# Antibody loops on the surface of nuclear receptor 2C2-associated protein

The surface covered by the binder was made mostly of loops, with a few strand and helix residues among them. It offered exposed phenylalanines, a glycine-rich stretch with accessible backbone, and a scattering of polar and charged side chains. The target was nuclear receptor 2C2-associated protein, possibly a single domain of it, and the binder was an antibody Fv.

Target sequence: MKNFKCRVSSVQNRAVKMFGSKYMFDNNEETCWSSDQGCPQWVELQSENGEKRISSFSIQFQGGFAGKDCVLEVKSSDSSDIISEPFYPEDVNTLQHFTLKTPKKGETFIFRFISSTDFFGRVVIYKLDVNED

Starting design: VH: EVQLVESGAEVKKPGASVKVSCKASGYTFTKFPTTWVRQAPGQGLEWMGWIYAGDGRTNYAQRLQGRVTMTTDTSTSTAYMELRSLRSDDTAVYYCARLVYGLILSEEEADQPWGQGTLVTVSS VL: DIQMTQSPSSLSASVGDRVTITCRASQSVRRNVNWYQQKPGKAPKLLISAAIFLQSGVPSRFSGSGSGTDFTLTISSLQPDDFATYYCQQWLNLRFTFGQGTKLEIK

Predicted complex (target, then binder):
């Protein structure tokens, strides 16, 4: 992930070497981020080079461990307000594309998975990609 | 002790229905889905579906959609599987189980009880 | 639903042999595959989860490998207790499919 620093809510059993956040960005279908139990789970992308404008994003979940009720939250340096847009993934393992109603500008982009299709609230992501303007 | 205990064997005629029960003990019933798997004599394992007692969600095998209904009674920690419009090829041992899924198992998930199996014989 | 095809359907081997059983998925299931051992009259027993993780209490002679569509269960040195039928099972999207089974006979 170019020009973004990534943080995640949790890693299953703290096994960062196996399931850490970097595995969402290595273009490897066999590697993934796997969260711990509980809701919510989240992925935070912090821009390293000032504000970014995001028009769309793509997520590839593990089916059975998908975000269910989800929100993209965007915070800019110019405002204390958090701008948000809900999105509703399908419970499948194919890459899913989401186009924002309007592009969102900010420094911090949080993909918040308020609920999960997993019975224990876990989220598993093989790929997360954001499209800048 | 984690345990699943099924109802007794049944003999049915074609066209009838059967309802097999599965009583869970030793764990929080609503935390896990209960899965049903059947095995015809001399044949392999066939997944039938699961039910999650926490919220009532079900997922059924495509070949059984429309003929199977799974329910639970959380007050007795019991899952039920009903198969309708029975045919002779539905003769099988019916298992309830907690099947394993996930990339890393929690300690609680590693325990994977199976019921003892319920023989259902469908004959004219 | 995803089809799982096991090979061979049956197999005879001697104590001490290295045994390999394969399973092929009709589409990628990544590492979402388990392996089970079933002895006559008994419920299946989980051996390997997520393609590669050996379960507690399972002898170290058992191992699993693979990802995507092709998966392998290996017994490095066959023992008399290993007479059983073996099943692969995928769990992608929490929809489960078993392979047809491999019957292992020991000579």

Every structure and every effect on binding described here was predicted by computation, and none was measured. Residues are numbered sequentially along each chain, without a standard antibody scheme. In each round, a script made substitutions in the best design so far, called the reference, and the result was compared with it.

## The aromatic patch and the target's Gln62 region

Round 1 combined heavy-chain Tyr101→Ser/light-chain Asn93→Trp. The tyrosine had packed against target Phe65 and Phe119, while the asparagine only grazed the target's Gln62–Gly64 stretch, Val92 and Asn93. Binding was predicted to stay about the same, and the reference was retained. The serine hydrogen-bonded to target Arg122 through backbone, and the tryptophan lay against target Gly63, with a bond between their backbones. These gains may have offset the lost aromatic packing.

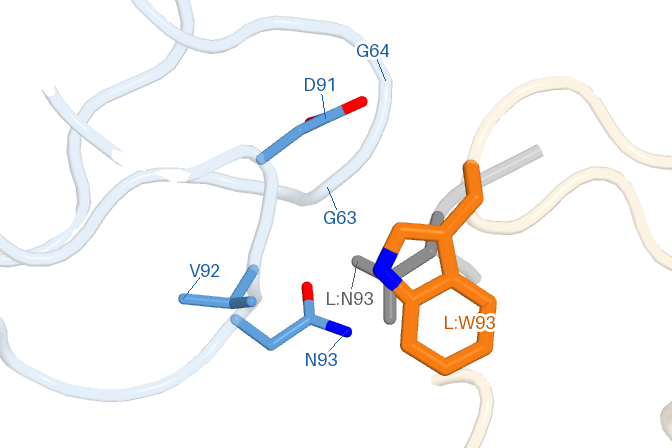
Light-chain Asn93→Trp is shown near target Gly63, Gly64 and Asn93, with the old side chain gray, the new one orange and target residues blue. In every panel, a dashed line is a polar contact in that particular model; only those that persist from model to model count as bonds in the text.

Round 2 tried light-chain Asn32→Arg in CDR-L1, where the asparagine had hydrogen-bonded to target Gln62. The expected effect was negligible, so the substitution was dropped. Arginine kept that bond, packed against the glutamine and bonded to target Tyr126. The cost of ordering a long, charged side chain may have cancelled those additions.

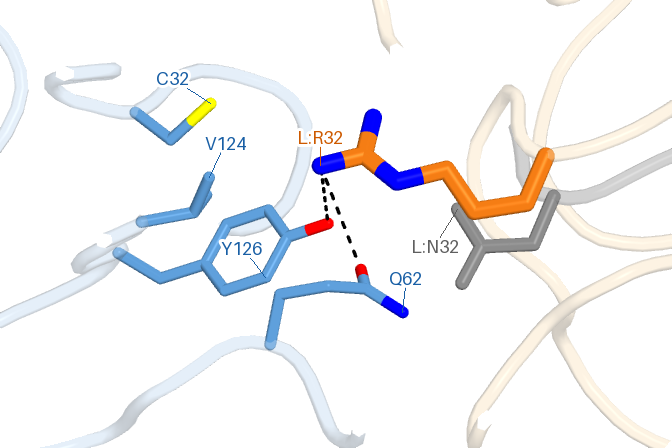
Light-chain Asn32→Arg is shown with target Cys32, Gln62, Val124 and Tyr126.

In round 3, light-chain Asn32→His replaced the same partner of target Gln62. Predicted binding hardly moved, and asparagine stayed. Histidine reached target Gln62 and Tyr126 much as arginine had, which suggested that extra hydrogen bonds from this position were worth little.

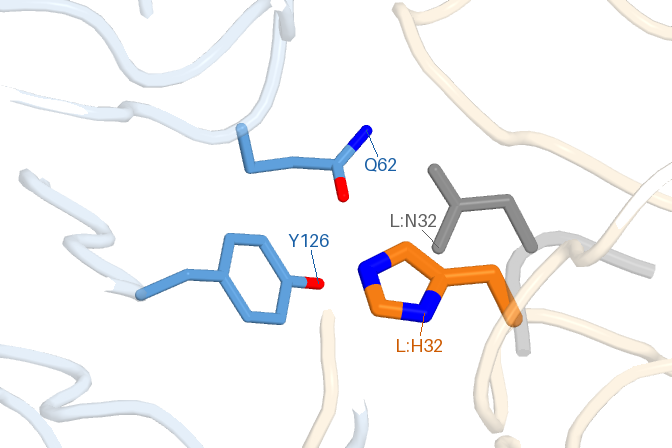
Light-chain Asn32→His is shown with target Gln62 and Tyr126.

Round 4 introduced light-chain Arg30→Leu. The arginine had bonded to the backbone of target Glu29 and rested against target Tyr126. This substitution was predicted to boost binding, and it entered the reference. Leucine gave up the hydrogen bond but still packed on the tyrosine. A compact hydrophobic side chain probably suited the ring, covering it without the cost of pulling a charge away from water.

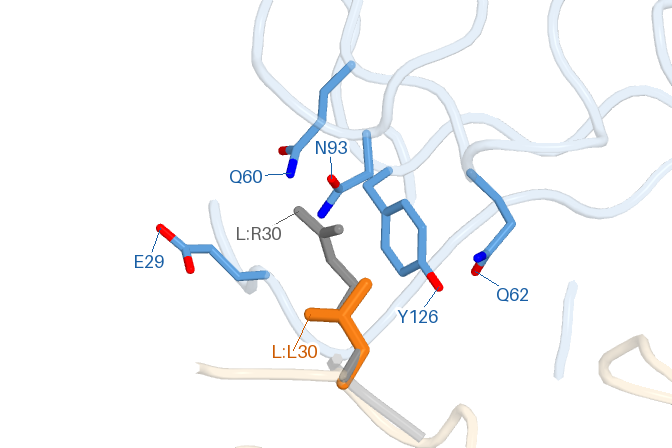
Light-chain Arg30→Leu is shown with target Glu29, Gln62, Asn93 and Tyr126.

## CDR-H3 and the light-chain loops

Round 5 paired heavy-chain Ile104→Glu/light-chain Leu30→Ser. The isoleucine had packed on target Gln12 and Phe19, with a backbone hydrogen bond to Gln12, and the leucine had covered target Tyr126. The pair was expected to hurt greatly and was discarded. Glutamate kept the backbone bond and added a bond to target Asn13, but lost the packing; serine still touched the tyrosine. Removing hydrophobic surface beside both aromatic rings was a likely cause, although neither substitution was tested alone.

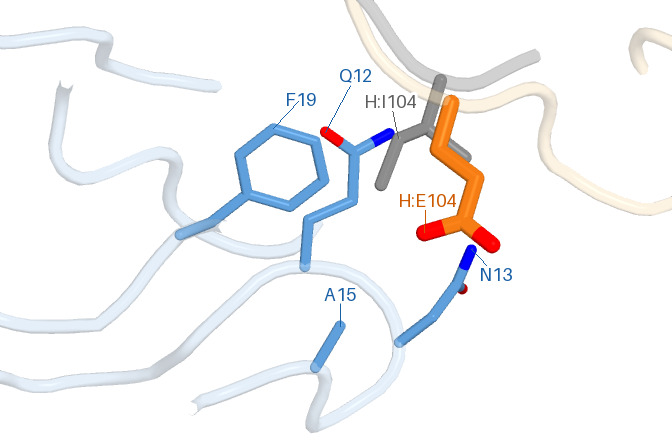
Heavy-chain Ile104→Glu is shown with target Gln12, Asn13 and Phe19.

Round 6 made light-chain Arg31→Lys, at a residue that only brushed target Glu30. Binding was predicted to be essentially unchanged, and arginine remained. Lysine was just as loosely engaged, as might be expected when one positive side chain replaces another at the rim.

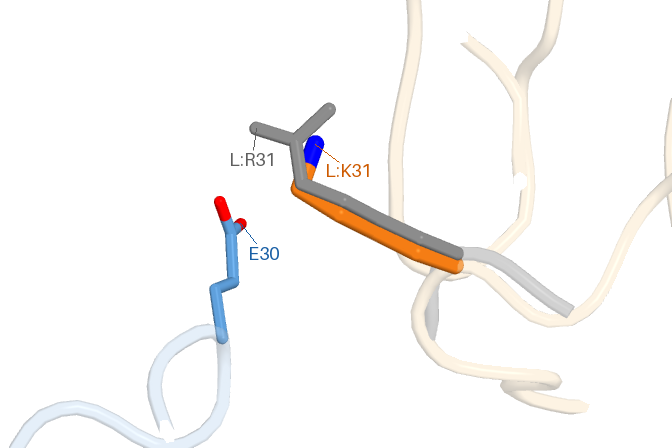
Light-chain Arg31→Lys is shown with target Glu30.

Round 7 tested light-chain Leu94→Lys in CDR-L3, where leucine had packed against target Gly64 and Phe119. The substitution was predicted to diminish binding and was not kept. Lysine preserved that packing, formed a salt bridge with target Asp91 and bonded to the backbone of target Thr117. However, heavy-chain Arg57 lost its own bond to that backbone, heavy-chain Lys31 left target Phe120, and heavy-chain Leu103 left target Phe19. In this setting, the losses elsewhere apparently outweighed the local gains.

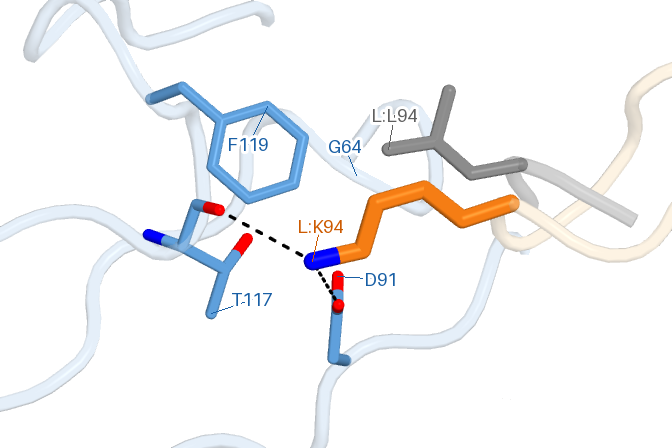
Light-chain Leu94→Lys is shown with target Gly64, Asp91, Thr117 and Phe119.

## Around the target's Phe119 and Phe120

Round 8 brought together heavy-chain Trp50→Glu/Glu109→Trp. The original tryptophan had packed on target Phe119, and the original glutamate had touched target Phe120 and formed a salt bridge with target Arg122. Predicted binding fell sharply, leaving the reference in place. The new tryptophan packed on target Gln37, Phe120 and Arg122, but the new glutamate found no stable partner. Heavy-chain Pro33 and Arg57 also lost their packing on target Phe119. Uncovering that ring and removing the salt bridge could both have contributed.

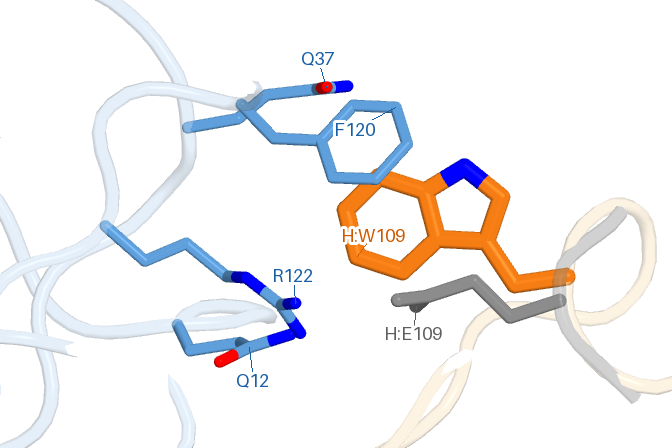
Heavy-chain Glu109→Trp is shown with target Gln37, Phe120 and Arg122.

In round 9, the substitutions were heavy-chain Phe32→Arg/Tyr101→Asn. The phenylalanine had lain against target Phe120; the tyrosine had packed on target Phe65 and Phe119 and, in this reference, bonded to target Asp118 and Arg122. Together they were expected to hurt, and both were dropped. Arginine still reached target Phe120, whereas asparagine made only faint contact with target Phe65 and Arg122. Lost aromatic packing was a plausible cause, but round 1 had tolerated serine at heavy-chain 101, so the tyrosine's removal could not simply take the blame.

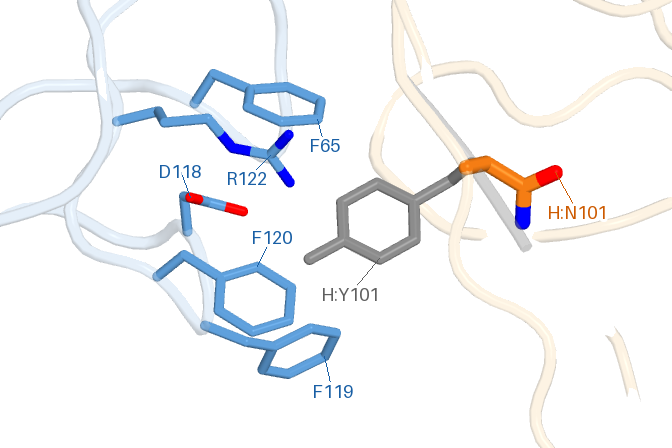
Heavy-chain Tyr101→Asn is shown with target Phe65, Asp118, Phe119 and Arg122.

Round 10 combined heavy-chain Phe32→Trp/light-chain Asn32→Tyr, replacing partners of target Phe120 and Gln62, respectively. The combination was predicted to diminish binding severely and was set aside. Tryptophan still packed on target Phe120, though heavy-chain Glu109 no longer did, and tyrosine packed on target Gln62 and bonded to target Tyr126. These contacts did not explain so large a loss.

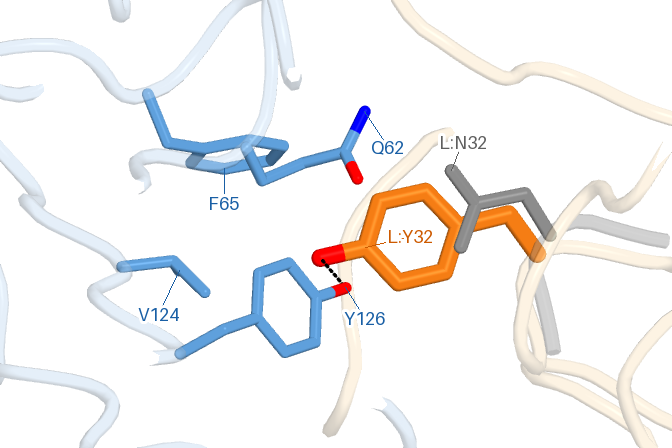
Light-chain Asn32→Tyr is shown with target Gln62, Phe65 and Tyr126.

## From the target's Phe19 to its glycine loop

Round 11 tried heavy-chain Leu103→Val/light-chain Leu94→Asn. The heavy-chain leucine had packed on target Phe19, and the light-chain leucine on target Gly64 and Phe119. The pair was expected to hurt binding and went no further. Valine kept contact with target Phe19 and took over the backbone bond to target Gln12, while heavy-chain Ile104 lost its hold on both. Asparagine retained only the glycine contact. The smaller side chains probably left both phenylalanines less well covered.

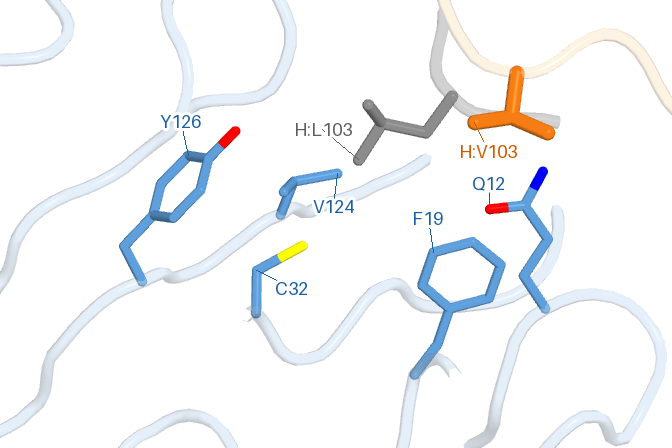
Heavy-chain Leu103→Val is shown with target Gln12, Phe19 and Val124.

Round 12 made light-chain Asn32→Gly/Leu92→Asp. The asparagine had bonded to target Gln62, and the leucine had packed on target Asn93. This pair was expected to help, and it became part of the reference. Glycine scarcely touched the target, but aspartate hydrogen-bonded to target Gln62, Asn93 and the Gly63 backbone, while its own backbone paired with target Gly63 and Gly64. Light-chain Ser28 and Val29 also gained backbone hydrogen bonds, to target Asn93 and Gln62, respectively. A short carboxylate is well suited to accepting bonds from amides, and glycine may have made room for this network.

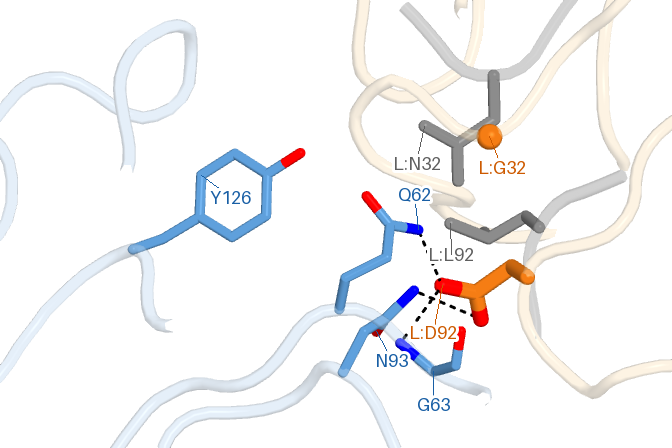
Light-chain Asn32→Gly/Leu92→Asp is shown with target Gln62, Gly63, Asn93 and Tyr126.

Round 13 tested heavy-chain Ile104→Trp/Glu109→Asp. The isoleucine had contacted target Gln12 and Phe19, and the glutamate target Phe120 and Arg122. No appreciable change in binding was predicted, so the reference stood. Tryptophan preserved the isoleucine's contacts and extended to target Asn13, while the shorter aspartate made no lasting contact. Either the added packing compensated for the missing salt bridge, or neither mattered much.

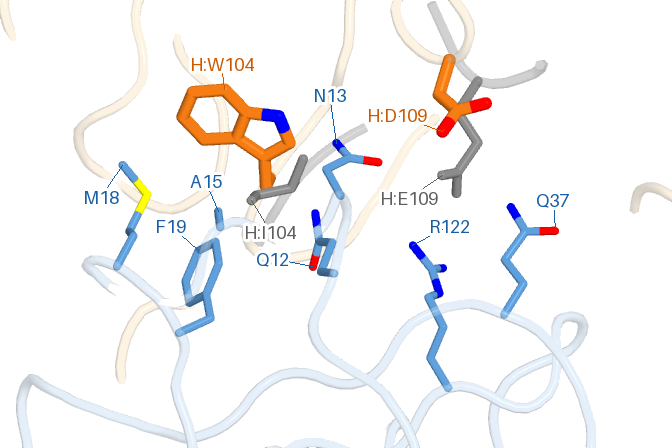
Heavy-chain Ile104→Trp/Glu109→Asp is shown with target Gln12, Asn13, Phe19 and Arg122.

Round 14 applied light-chain Leu30→Arg/Asp92→Leu, restoring the starting residues at both positions. Leucine had by then been packing on target Gln62, Asn93 and Tyr126, and aspartate had held the polar network around target Gly63. The reversal was predicted to diminish binding and was rejected. Arginine bonded to target Gln60 and the Glu29 backbone, but the restored leucine merely packed on target Asn93, and the bonds from light-chain Ser28 and Val29 disappeared. Light-chain Gly32 was still present, so glycine alone evidently could not sustain the network.

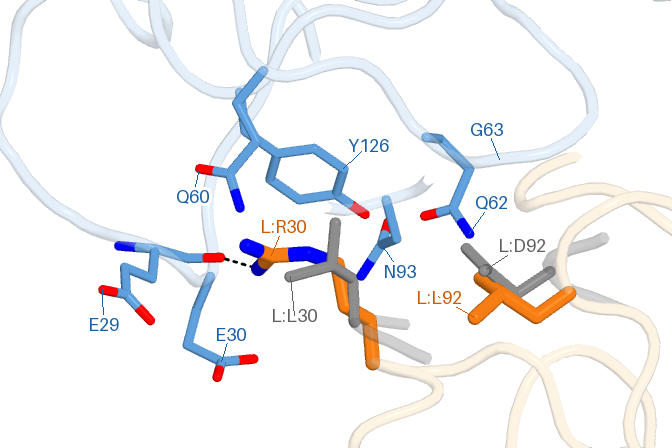
Light-chain Leu30→Arg/Asp92→Leu is shown with target Glu29, Gln60, Gln62, Gly63, Asn93 and Tyr126.

Round 15 paired heavy-chain Leu103→Phe/light-chain Leu94→Lys. The former leucine had packed on target Phe19 and Val124, the latter on target Gly64 and Phe119. Together the substitutions were predicted to boost binding, and both were carried forward. Phenylalanine kept its predecessor's contacts and reached target Cys32 and Gln62 as well. Lysine packed on target Gly64 and bonded to the Thr117 backbone, without the salt bridge seen earlier. Since lysine alone had been unfavorable in round 7, the larger ring was an appealing explanation. The reference had changed in between, however, so the credit could not be divided.

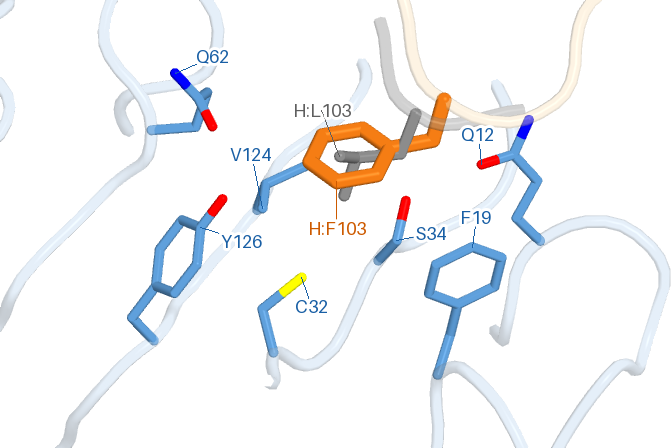
Heavy-chain Leu103→Phe is shown with target Phe19, Cys32, Gln62 and Val124.

Round 16 combined heavy-chain Glu109→Phe/light-chain Gly32→Leu. The glutamate had formed a salt bridge with target Arg122, and the glycine had hardly reached target Gln62. The pair was expected to hurt and was not adopted. Phenylalanine packed on target Phe120 and Arg122, and leucine on target Gln62 and Phe65. Meanwhile, heavy-chain Phe103 lost target Gln62, and heavy-chain Ile104 lost its contacts with target Gln12 and Phe19. The added bulk may have displaced CDR-H3, and the salt bridge was gone too.

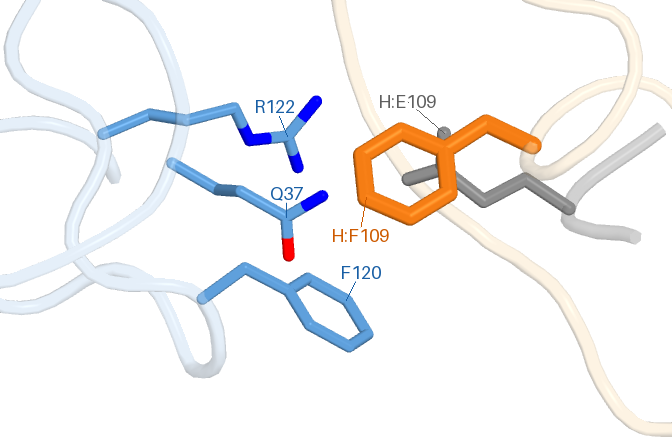
Heavy-chain Glu109→Phe is shown with target Gln37, Phe120 and Arg122.

## The interface as a whole

The best design was the one from round 15, carrying heavy-chain Leu103→Phe and light-chain Arg30→Leu/Asn32→Gly/Leu92→Asp/Leu94→Lys. It was predicted to bind far better than the starting design, and its interface was modelled with confidence.

Final design: VH: EVQLVESGAEVKKPGASVKVSCKASGYTFTKFPTTWVRQAPGQGLEWMGWIYAGDGRTNYAQRLQGRVTMTTDTSTSTAYMELRSLRSDDTAVYYCARLVYGFILSEEEADQPWGQGTLVTVSS VL: DIQMTQSPSSLSASVGDRVTITCRASQSVLRGVNWYQQKPGKAPKLLISAAIFLQSGVPSRFSGSGSGTDFTLTISSLQPDDFATYYCQQWDNKRFTFGQGTKLEIK

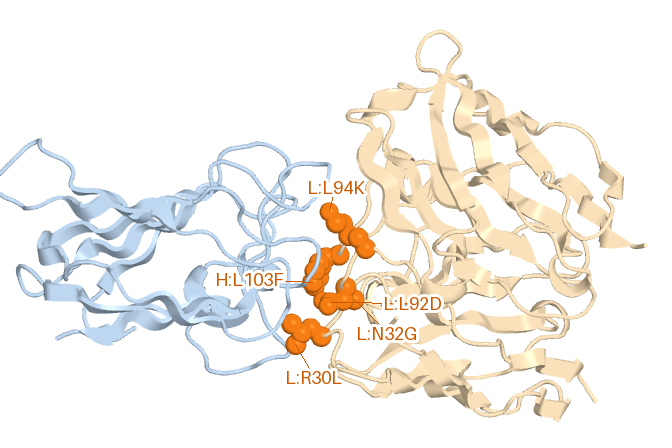
The whole final complex is shown with the target pale blue, the binder pale orange and the side chains that differ from the start as orange spheres.

The predictions favored hydrophobic cover for the target's aromatic rings. Heavy-chain Pro33, Trp50, Tyr52, Arg57 and Tyr101 surrounded target Phe119, while heavy-chain Lys31, Phe32 and Val100 lay against target Phe120. Target Phe19 was served by an aromatic ring at heavy-chain 103 and a hydrophobic residue at heavy-chain 104, and target Tyr126 by leucine at light-chain 30.

Around target Gln62, Gly63 and Asn93, they favored a short hydrogen-bond acceptor, aspartate at light-chain 92, together with glycine at light-chain 32. Lysine at light-chain 94 was favored only in the later design, alongside heavy-chain Phe103. Heavy-chain Glu109 complemented target Arg122, although one variant tolerated the loss of that salt bridge.

The predictions argued against acidic residues at heavy-chain 50 or 104, aromatic residues at heavy-chain 109 and replacement of heavy-chain Phe32, though all these warnings came from paired substitutions. Added bulk at light-chain 32 never brought a predicted gain. New hydrogen bonds or salt bridges were generally a poor trade when they came with lost packing on the target's phenylalanines.